Mutational analysis of a nanobody designed against a probable chorismate pyruvate-lyase

The target is a probable chorismate pyruvate-lyase from Colwelliaceae.

Target sequence: MFELKQQFPIGLDVNWVSADNAPTLQRLNDWLLDPSSLTARLKQHCSDFKVQVLGQKIEGCQAHEANDKILLGEQVLVREVVLFCDDIPHVFARSLLPLRSLTGKQQALAHLGEQSLGQVLFNDPALRREVVEVAEIEPSLRVCELAAMLNLKVNHNLWGRRSLFFIEDKPLMVAEVFLPGARAYIQQEL

Starting nanobody, numbered sequentially along the chain: EVQLVESGGGLVQPGGSLRLSCAASDYTFSISQMGWYRQAPGKGREFVAAINRSGRAVYADSVKGRFTISRDNSKNTVYLQMNSLRAEDTAVYYCAALRRGRRWIVYWGQGTQVTVSS

Predicted starting complex, target first:
């Protein structure tokens, strides 16, 4: 636990591409392109769901994470967590919350503690999800090193998705990497 | 290859104004954002303002209300109108352009000096 927090920020420097370029594997795509709450779906498959916060800090939005709504260099609150199901790490999540979005009721998003950001977002009736992008995760990336520190064997390239959310007109961006133990990689239903 | 050429820097008194411009030498439809960043001596590069293709702009808090970013897509040019200048605005101002291709590419200009001094 303490060693994981020392790794923050992990970062996620990947080439995000349109969901039309998602892999052809049916189960992986079912998880990658699922429009529903990933937290809610994970809870359906485990008895003990936990969020491990790696850290939070304010930094400038990096070029590889920028888009039409969250611009290069804009100040964002970066939050990184690992989602555990029955003590097994399933998802690494990296969120960018522009400071201009953390106003009014949304100020509370800066103070989630060990709550799932995804769950909080999907409970807001004003939530709108615009764009889903996908990426194949190269073994050299720090998220793969994180997986190894979590005692997971990285035997294949991992996959992630990135979603642009809005509450009202306030953008938020959430990226999720399915770690090696995730159900998205299971070829056969167990 | 895109090259960015900045102009409009110089020496100005506190309370004065300057207008920076930055032209891309080789415009393409893939340029999604252009922006201004600054670096004072001994400090890291700081975000000032950025603007996307549709004209949506974001500003650093330190310049809101004093600086205005605009862009002319037909000329691949971004402008920064700087009003009510202060000594703390003294820096080298860099233009940047973010291009989407198979991956994201950032092009940086060489910088133009802005000095605010009496």
């Amino acid at each position: 636990m303490f060693e994981l927090k020392q790794q923050f920020p992990i970062g996620l420097d990947v080439n995000w591409v349109s969901a039309d370029n998602a892999p052809t594997l049916q189960r992986l795509n079912d998880w990658l392109l699922d429009p529903s709450s990933l937290t809610a779906r994970l809870k359906q498959h485990c008895s003990d769901f936990k969020v491990q916060v790696l850290g939070q800090k304010i930094e400038g939005c990096q070029a590889h994470e920028a888009n039409d709504k969250i611009l290069l260099g804009e100040q964002v609150l970066v939050r990184e967590v690992v989602l555990f199901c029955d003590d097994i790490p399933h998802v690494f999540a990296r969120s960018l919350l522009p400071l201009r979005s953390l106003t009014g009721k949304q100020q509370a998003l800066a103070h989630l503690g060990e709550q799932s950001l995804g769950q909080v977002l999907f409970n807001d009736p004003a939530l709108r999800r615009e764009v889903v992008e996908v990426a194949e995760i190269e073994p050299s990336l720090r998220v793969c090193e994180l997986a190894a520190m979590l005692n997971l064997k990285v035997n294949h390239n991992l996959w992630g998705r990135r979603s642009l959310f809005f509450i009202e007109d306030k953008p938020l961006m959430v990226a999720e990497v399915f770690l090696p133990g995730a159900r998205a990689y299971i070829q056969q239903e167990l | 290859e895109v090259q960015l050429v900045e102009s409009g820097g110089g020496l100005v008194q506190p309370g004065g104004s300057l207008r920076l411009s930055c032209a891309a030498s080789d415009y393409t439809f893939s340029i999604s954002q252009m922006g201004w960043y600054r670096q004072a001596p001994g400090k890291g590069r700081e975000f000032v303002a950025a603007i996307n293709r549709s004209g949506r702009a974001v500003y650093a808090d330190s310049v809101k209300g004093r600086f205005t970013i605009s862009r002319d897509n037909s000329k691949n040019t971004v402008y920064l109108q700087m009003n009510s200048l202060r000594a703390e605005d003294t820096a080298v101002y860099y233009c940047a352009a973010l291009r989407r291709g198979r991956r994201w590419i950032v092009y940086w200009g060489q910088g133009t000096q802005v000095t605010v001094s009496s």

All structures and binding outcomes described here come from computation, and none has been measured.

The first round introduces Asn52Phe into the nanobody's CDR2, and predicted affinity falls sharply. In the parent, the best design so far, Asn52 forms a hydrogen bond with the backbone of target Asp68. Phenylalanine is bulkier and cannot make this bond, which may explain why the mutant cannot be placed reliably on the target.

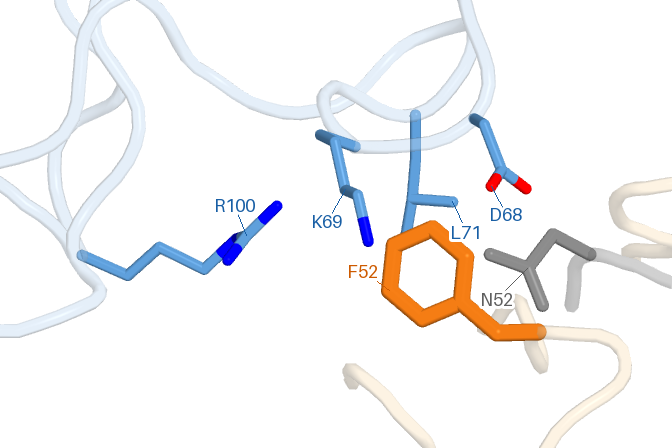
Asn52Phe near target Asp68, Lys69, Leu71 and Arg100, with the old side chain gray, the new one orange and target residues blue. These views use one predicted model apiece and draw its polar contacts as dashes; the text goes by what most predictions agree on, which may be fewer bonds.

With Arg100Ser/Arg102Tyr in CDR3, computed binding goes down steeply. The parent's Arg100 only grazes target Trp16 and Glu133, and its Arg102 grazes Asn15. The mutant has no dependable binding orientation, a larger effect than such light contacts explain.

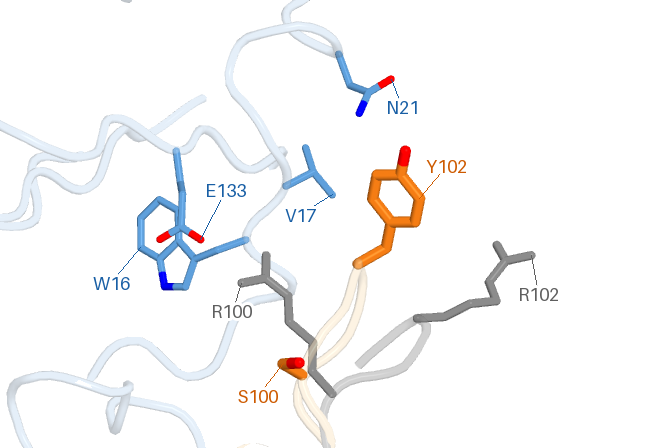
Arg100Ser/Arg102Tyr with target Trp16, Val17, Asn21 and Glu133.

Round three combines Ser32Arg/Leu98Gly, and predicted binding is greatly reduced. Ser32 in CDR1 has no persistent target contact, whereas Leu98 in CDR3 rests against the target's helical Ala63. The model fails to settle on a complex. Removing the leucine side chain is a plausible cause, although the added arginine could contribute.

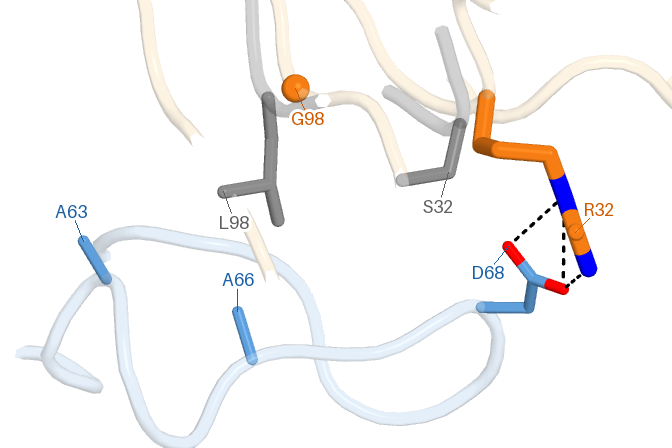
Ser32Arg/Leu98Gly with target Ala63, Ala66 and Asp68.

Asn52Gln/Arg103Gln brings a large decrease in predicted affinity, again without a reliable complex. Glutamine keeps the amide of Asn52 but carries it further out, perhaps too far for the bond to the target Asp68 backbone. The effect cannot be separated from losing Arg103, a CDR3 residue that brushes target Asn15.

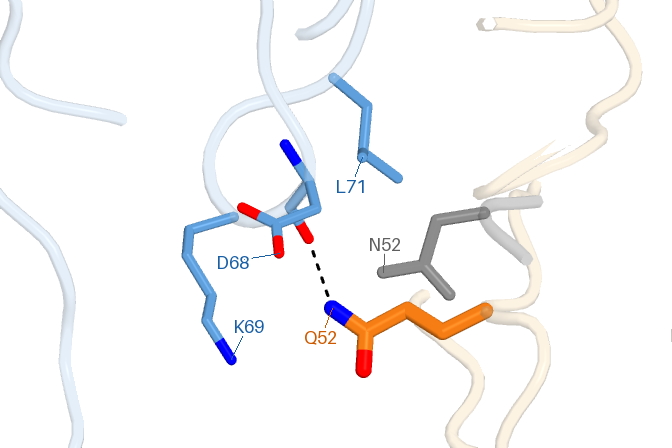
Asn52Gln, from Asn52Gln/Arg103Gln, with target Asp68, Lys69 and Leu71.

In round five, Arg56Ile is made in CDR2, and predicted affinity rises. Arg56 holds a positive charge close to target Lys69, while the neutral isoleucine lightly touches Asp68, Lys69 and Leu71. Relief of charge repulsion is the likely benefit. Nanobody Leu98 also gains packing against target Leu72, as framework Tyr37 loses its packing and backbone hydrogen bond there. This mutant becomes the parent.

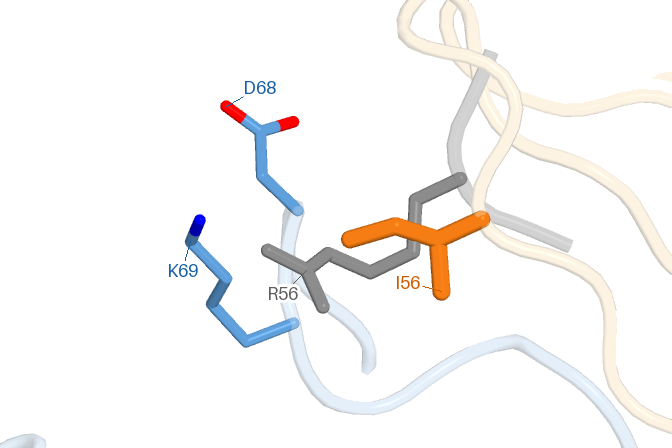
Arg56Ile beside target Asp68 and Lys69.

Computed binding goes down markedly with Gln33Phe/Val58Ile. Gln33 in CDR1 hydrogen bonds to the backbone of target Asn67 and Leu72 and lies against Leu71, while Val58 in CDR2 packs against target Leu71, Glu74 and Arg100. The mutant's placement is uncertain. Lost hydrogen bonds, crowding at position 58 or both could be responsible.

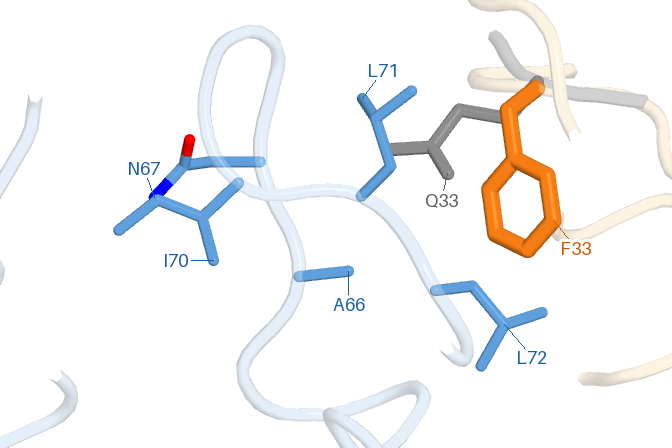
Gln33Phe, from Gln33Phe/Val58Ile, superimposed on the parent's pose, with target Ala66, Asn67, Ile70, Leu71 and Leu72.

Round seven tests Ser54Glu in CDR2, and predicted binding is reduced. The serine has no lasting target contact, whereas the glutamate forms a salt bridge with target Lys69, and nanobody Ser32 gains a hydrogen bond to Asp68. These gains do not explain the result, although an exposed salt bridge may barely repay the cost of displacing water from its charges.

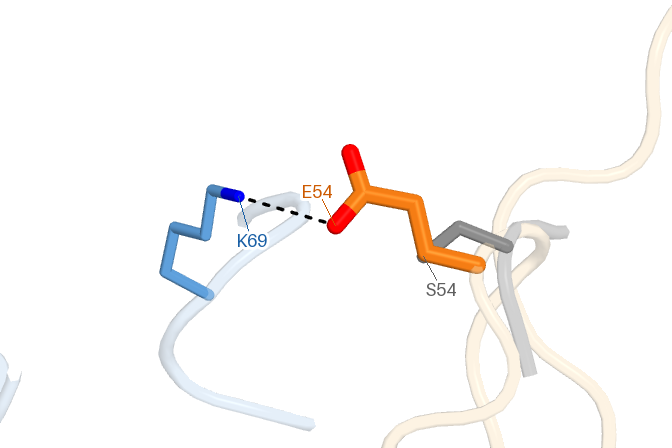
Ser54Glu with target Lys69.

At the neighboring position, Gly55Leu decreases predicted affinity. Neither residue makes steady contact with the target, so the cause may lie within CDR2, where glycine can adopt backbone angles unfavorable to leucine.

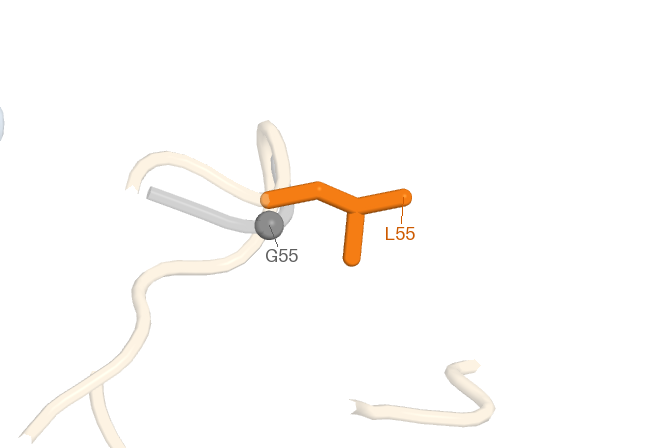
Gly55Leu, with no target residue close enough to be drawn.

Round nine makes Arg100Tyr/Arg102Ser, and predicted affinity falls. Tyr100 gives up the arginine's light contacts with target Trp16 and Glu133, while Ser102 still brushes Asn15. As in round two, a positive charge near Glu133 is removed, but the other arginine is again replaced along with it.

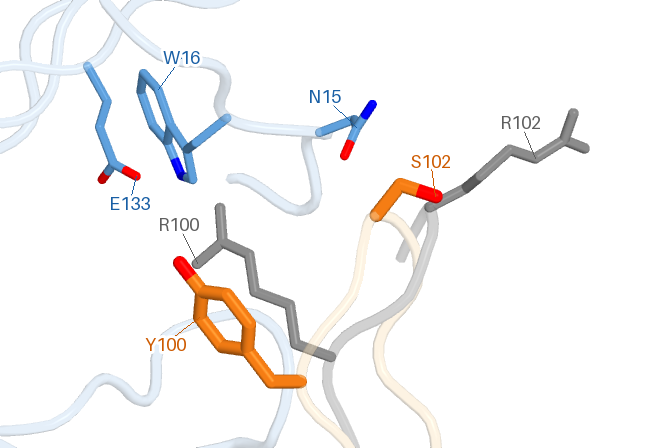
Arg100Tyr/Arg102Ser with target Asn15, Trp16 and Glu133.

Leu98Phe sends computed binding down sharply. The ring lies against target Leu72, as the leucine does, but the surrounding contacts rearrange. Nanobody Trp104 gains contacts with Ala63 and Ala66, and Gln33 gains packing against Leu72. However, Gln33 loses its bond to the Asn67 backbone, Ala50 leaves Leu71 and Val106 leaves Leu72. The larger side chain seems to disturb its neighbors' fit.

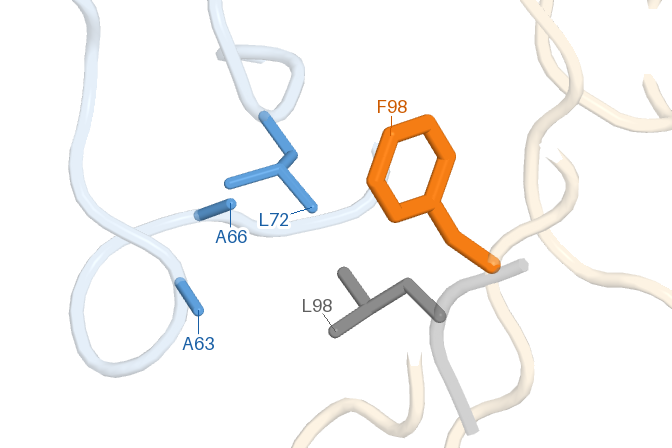
Leu98Phe with target Ala63, Ala66 and Leu72.

In round eleven, Ser54Glu/Val106Leu improves predicted binding. Glu54 again pairs with target Lys69, and Leu106 in CDR3 replaces valine against Leu72. The nanobody shifts: Ser32 bonds to Asp68, and Gln33 adds a bond to the Ile70 backbone and packing against Leu72. Phe47, Ala50 and Val58 lose packing against target Glu74, Leu71 and Arg100, respectively. Since Ser54Glu alone is unfavorable in the same parent, Leu106 makes the difference, perhaps through its longer reach. Both mutations are carried forward.

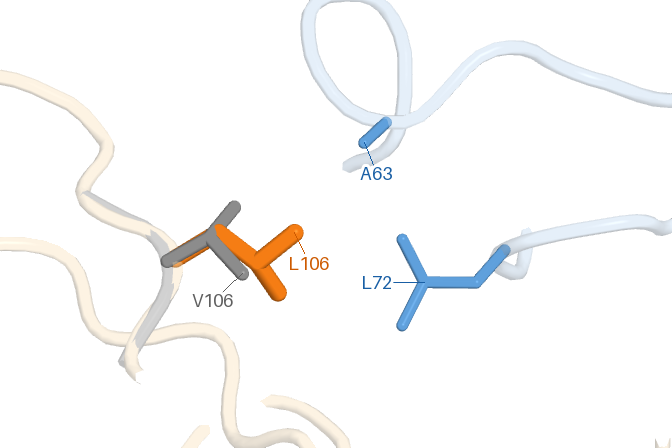
Val106Leu, from Ser54Glu/Val106Leu, with target Ala63 and Leu72 and the old binder superimposed on the new pose.

Predicted affinity decreases with Ile51Val/Ile56Leu in CDR2. Position 51 grazes target Leu71 either way. Leu56 packs against Lys69 and Leu71, where isoleucine only skims target Leu71 and Arg100, and nanobody Ala50 regains Leu71. Yet Gln33 loses its Ile70 bond and Leu72 packing, and Asn52 loses packing against Leu71. Closer contact at position 56 may come at the expense of these central interactions.

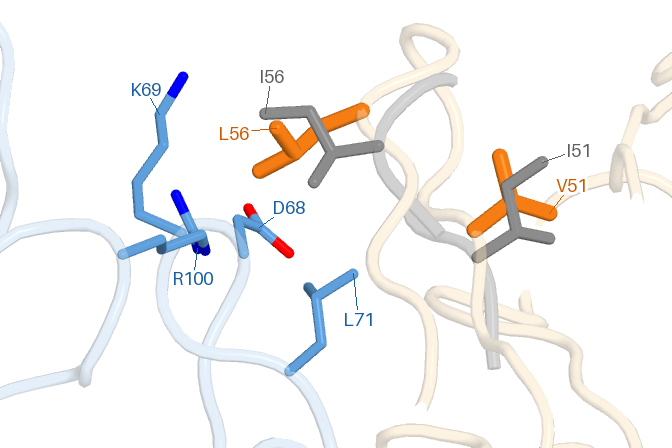
Ile51Val/Ile56Leu with target Asp68, Lys69, Leu71 and Arg100.

Round thirteen pairs Gln33Phe/Ala57Val, and predicted binding is essentially unchanged. Phe33 trades the glutamine's backbone hydrogen bonds for packing against target Ala66, Leu71 and Leu72, and Val57 loses the alanine's faint contact with Leu71. Among other exchanges, nanobody Tyr37 recovers its contacts with Leu72, while Ser32 loses its bond to Asp68. Phenylalanine can thus be accommodated at position 33, suggesting that the loss in round six depends on Val58Ile or on the earlier parent. The current parent is retained.

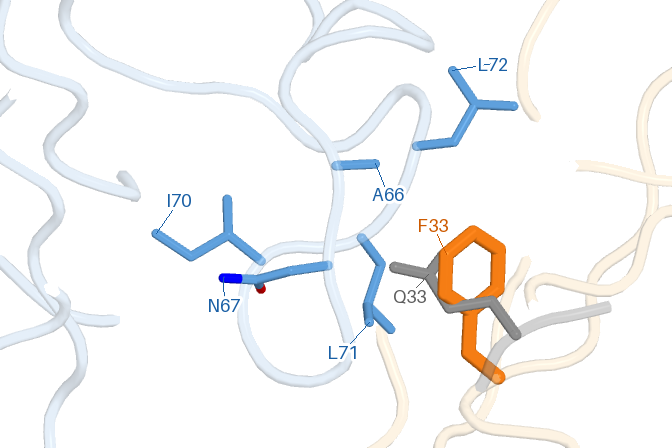
Gln33Phe, from Gln33Phe/Ala57Val, with target Ala66, Asn67, Ile70, Leu71 and Leu72.

With Met34Phe/Arg102Glu, computed binding goes up. Position 34 in CDR1 has no steady target contact before or after, and position 102 continues to skim target Trp16, Val17 and Ser18. The new interaction lies elsewhere, a salt bridge between nanobody Arg53 and target Asp68. An indirect effect on the binding loops is plausible, but neither mutation can be credited alone. Both pass into the parent.

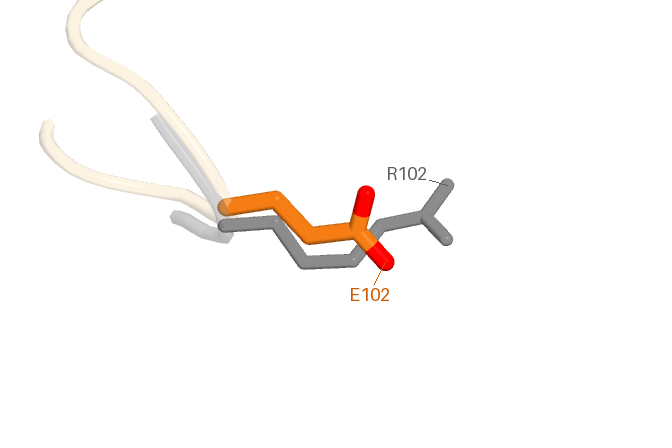
Arg102Glu, from Met34Phe/Arg102Glu, with no target residue near enough to be drawn.

Round fifteen introduces Leu98Thr, and predicted affinity falls a long way. Leu98 now sits against target Ala66 and Asn67, whereas the shorter, more polar threonine contacts Leu72. Nanobody Phe47, Ala50 and Val58 recover the packing lost in round eleven, but Ser32 loses its Asp68 bond, and Gln33 its Ile70 bond and Leu72 packing. With the glycine and phenylalanine results, this suggests that leucine's size and shape help seat the target loop.

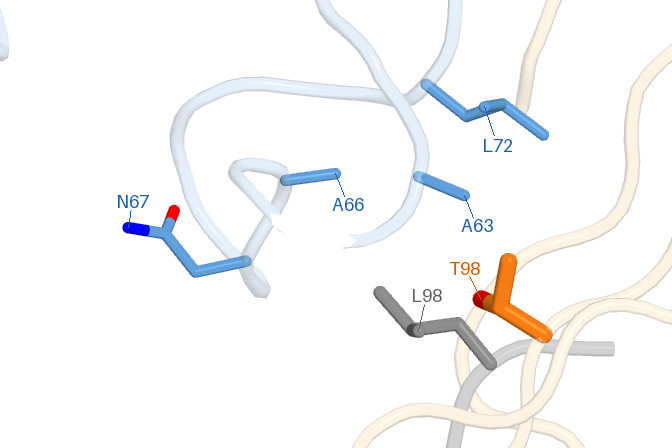
Leu98Thr with target Ala63, Ala66, Asn67 and Leu72.

Ser32His/Arg100Gln strongly reduces predicted binding. His32 keeps the hydrogen bond to target Asp68 and adds packing against Asn67 and Asp68. Nanobody Arg100, however, forms a salt bridge with Glu133 in this parent, and the neutral glutamine makes no steady contact. Gln33 also loses its Ile70 bond and Leu72 packing, and Phe47 loses Leu72 while gaining Glu74. The missing salt bridge is a likely contributor, though the bulkier histidine may share responsibility.

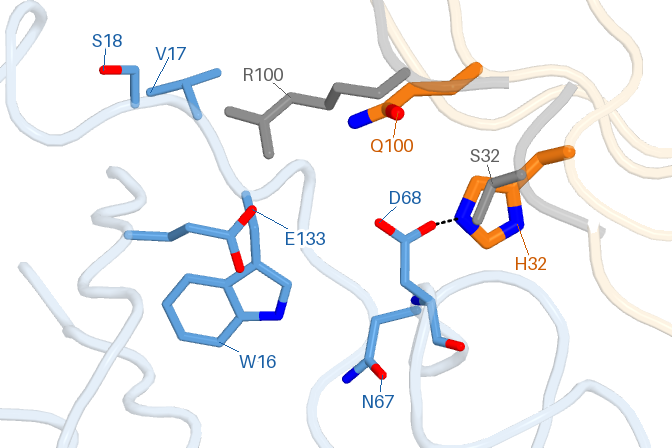
Ser32His/Arg100Gln with target Trp16, Val17, Ser18, Asn67, Asp68 and Glu133.

The best design overall is that of round fourteen, carrying Met34Phe/Ser54Glu/Arg56Ile/Arg102Glu/Val106Leu. Its interface is modelled with confidence, and its predicted binding is much improved over the start.

Final nanobody: EVQLVESGGGLVQPGGSLRLSCAASDYTFSISQFGWYRQAPGKGREFVAAINREGIAVYADSVKGRFTISRDNSKNTVYLQMNSLRAEDTAVYYCAALRRGERWILYWGQGTQVTVSS

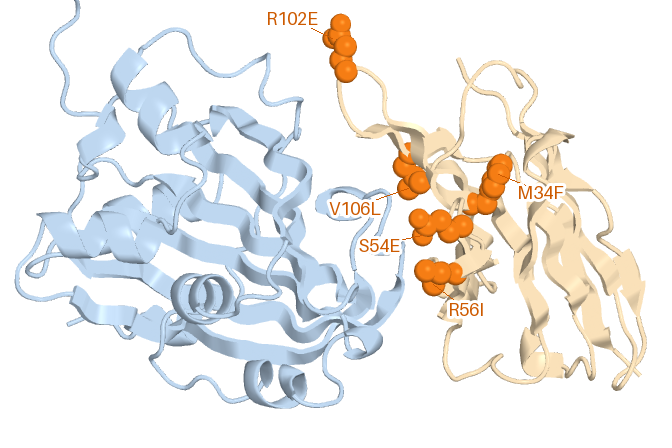
The final complex, with the target pale blue, the nanobody pale orange and side chains that differ from the start as orange spheres.

The predictions favor a binder that grips the target loop from Ala66 to Leu72 with both hydrophobic packing and hydrogen bonds. Nanobody Phe47, Ala50 and Leu106 gather around target Leu72, Val58 covers Leu71 and Glu74, and Leu98 rests on Ala66 and Asn67. Leucine is preferred at position 98, and over valine at 106 when Glu54 is present. A short amide at 52 suits the Asp68 backbone. Gln33 bonds to the backbone of Asn67, Ile70 and Leu72, although phenylalanine is tolerated there in one context.

Around this core, the favored design complements the target's charges and polar groups. It places Ser32 and Arg53 at target Asp68, Arg100 and Trp104 at Glu133, and a neutral Ile56 near Lys69. Glu54 also pairs with Lys69, but is no advantage by itself. The predictions disfavor a positive charge at position 56, a bulky ring at 52, a larger or smaller residue at 98 and leucine in place of Gly55. Replacing the nanobody's Arg100 also appears risky, although it is only ever tested alongside another mutation.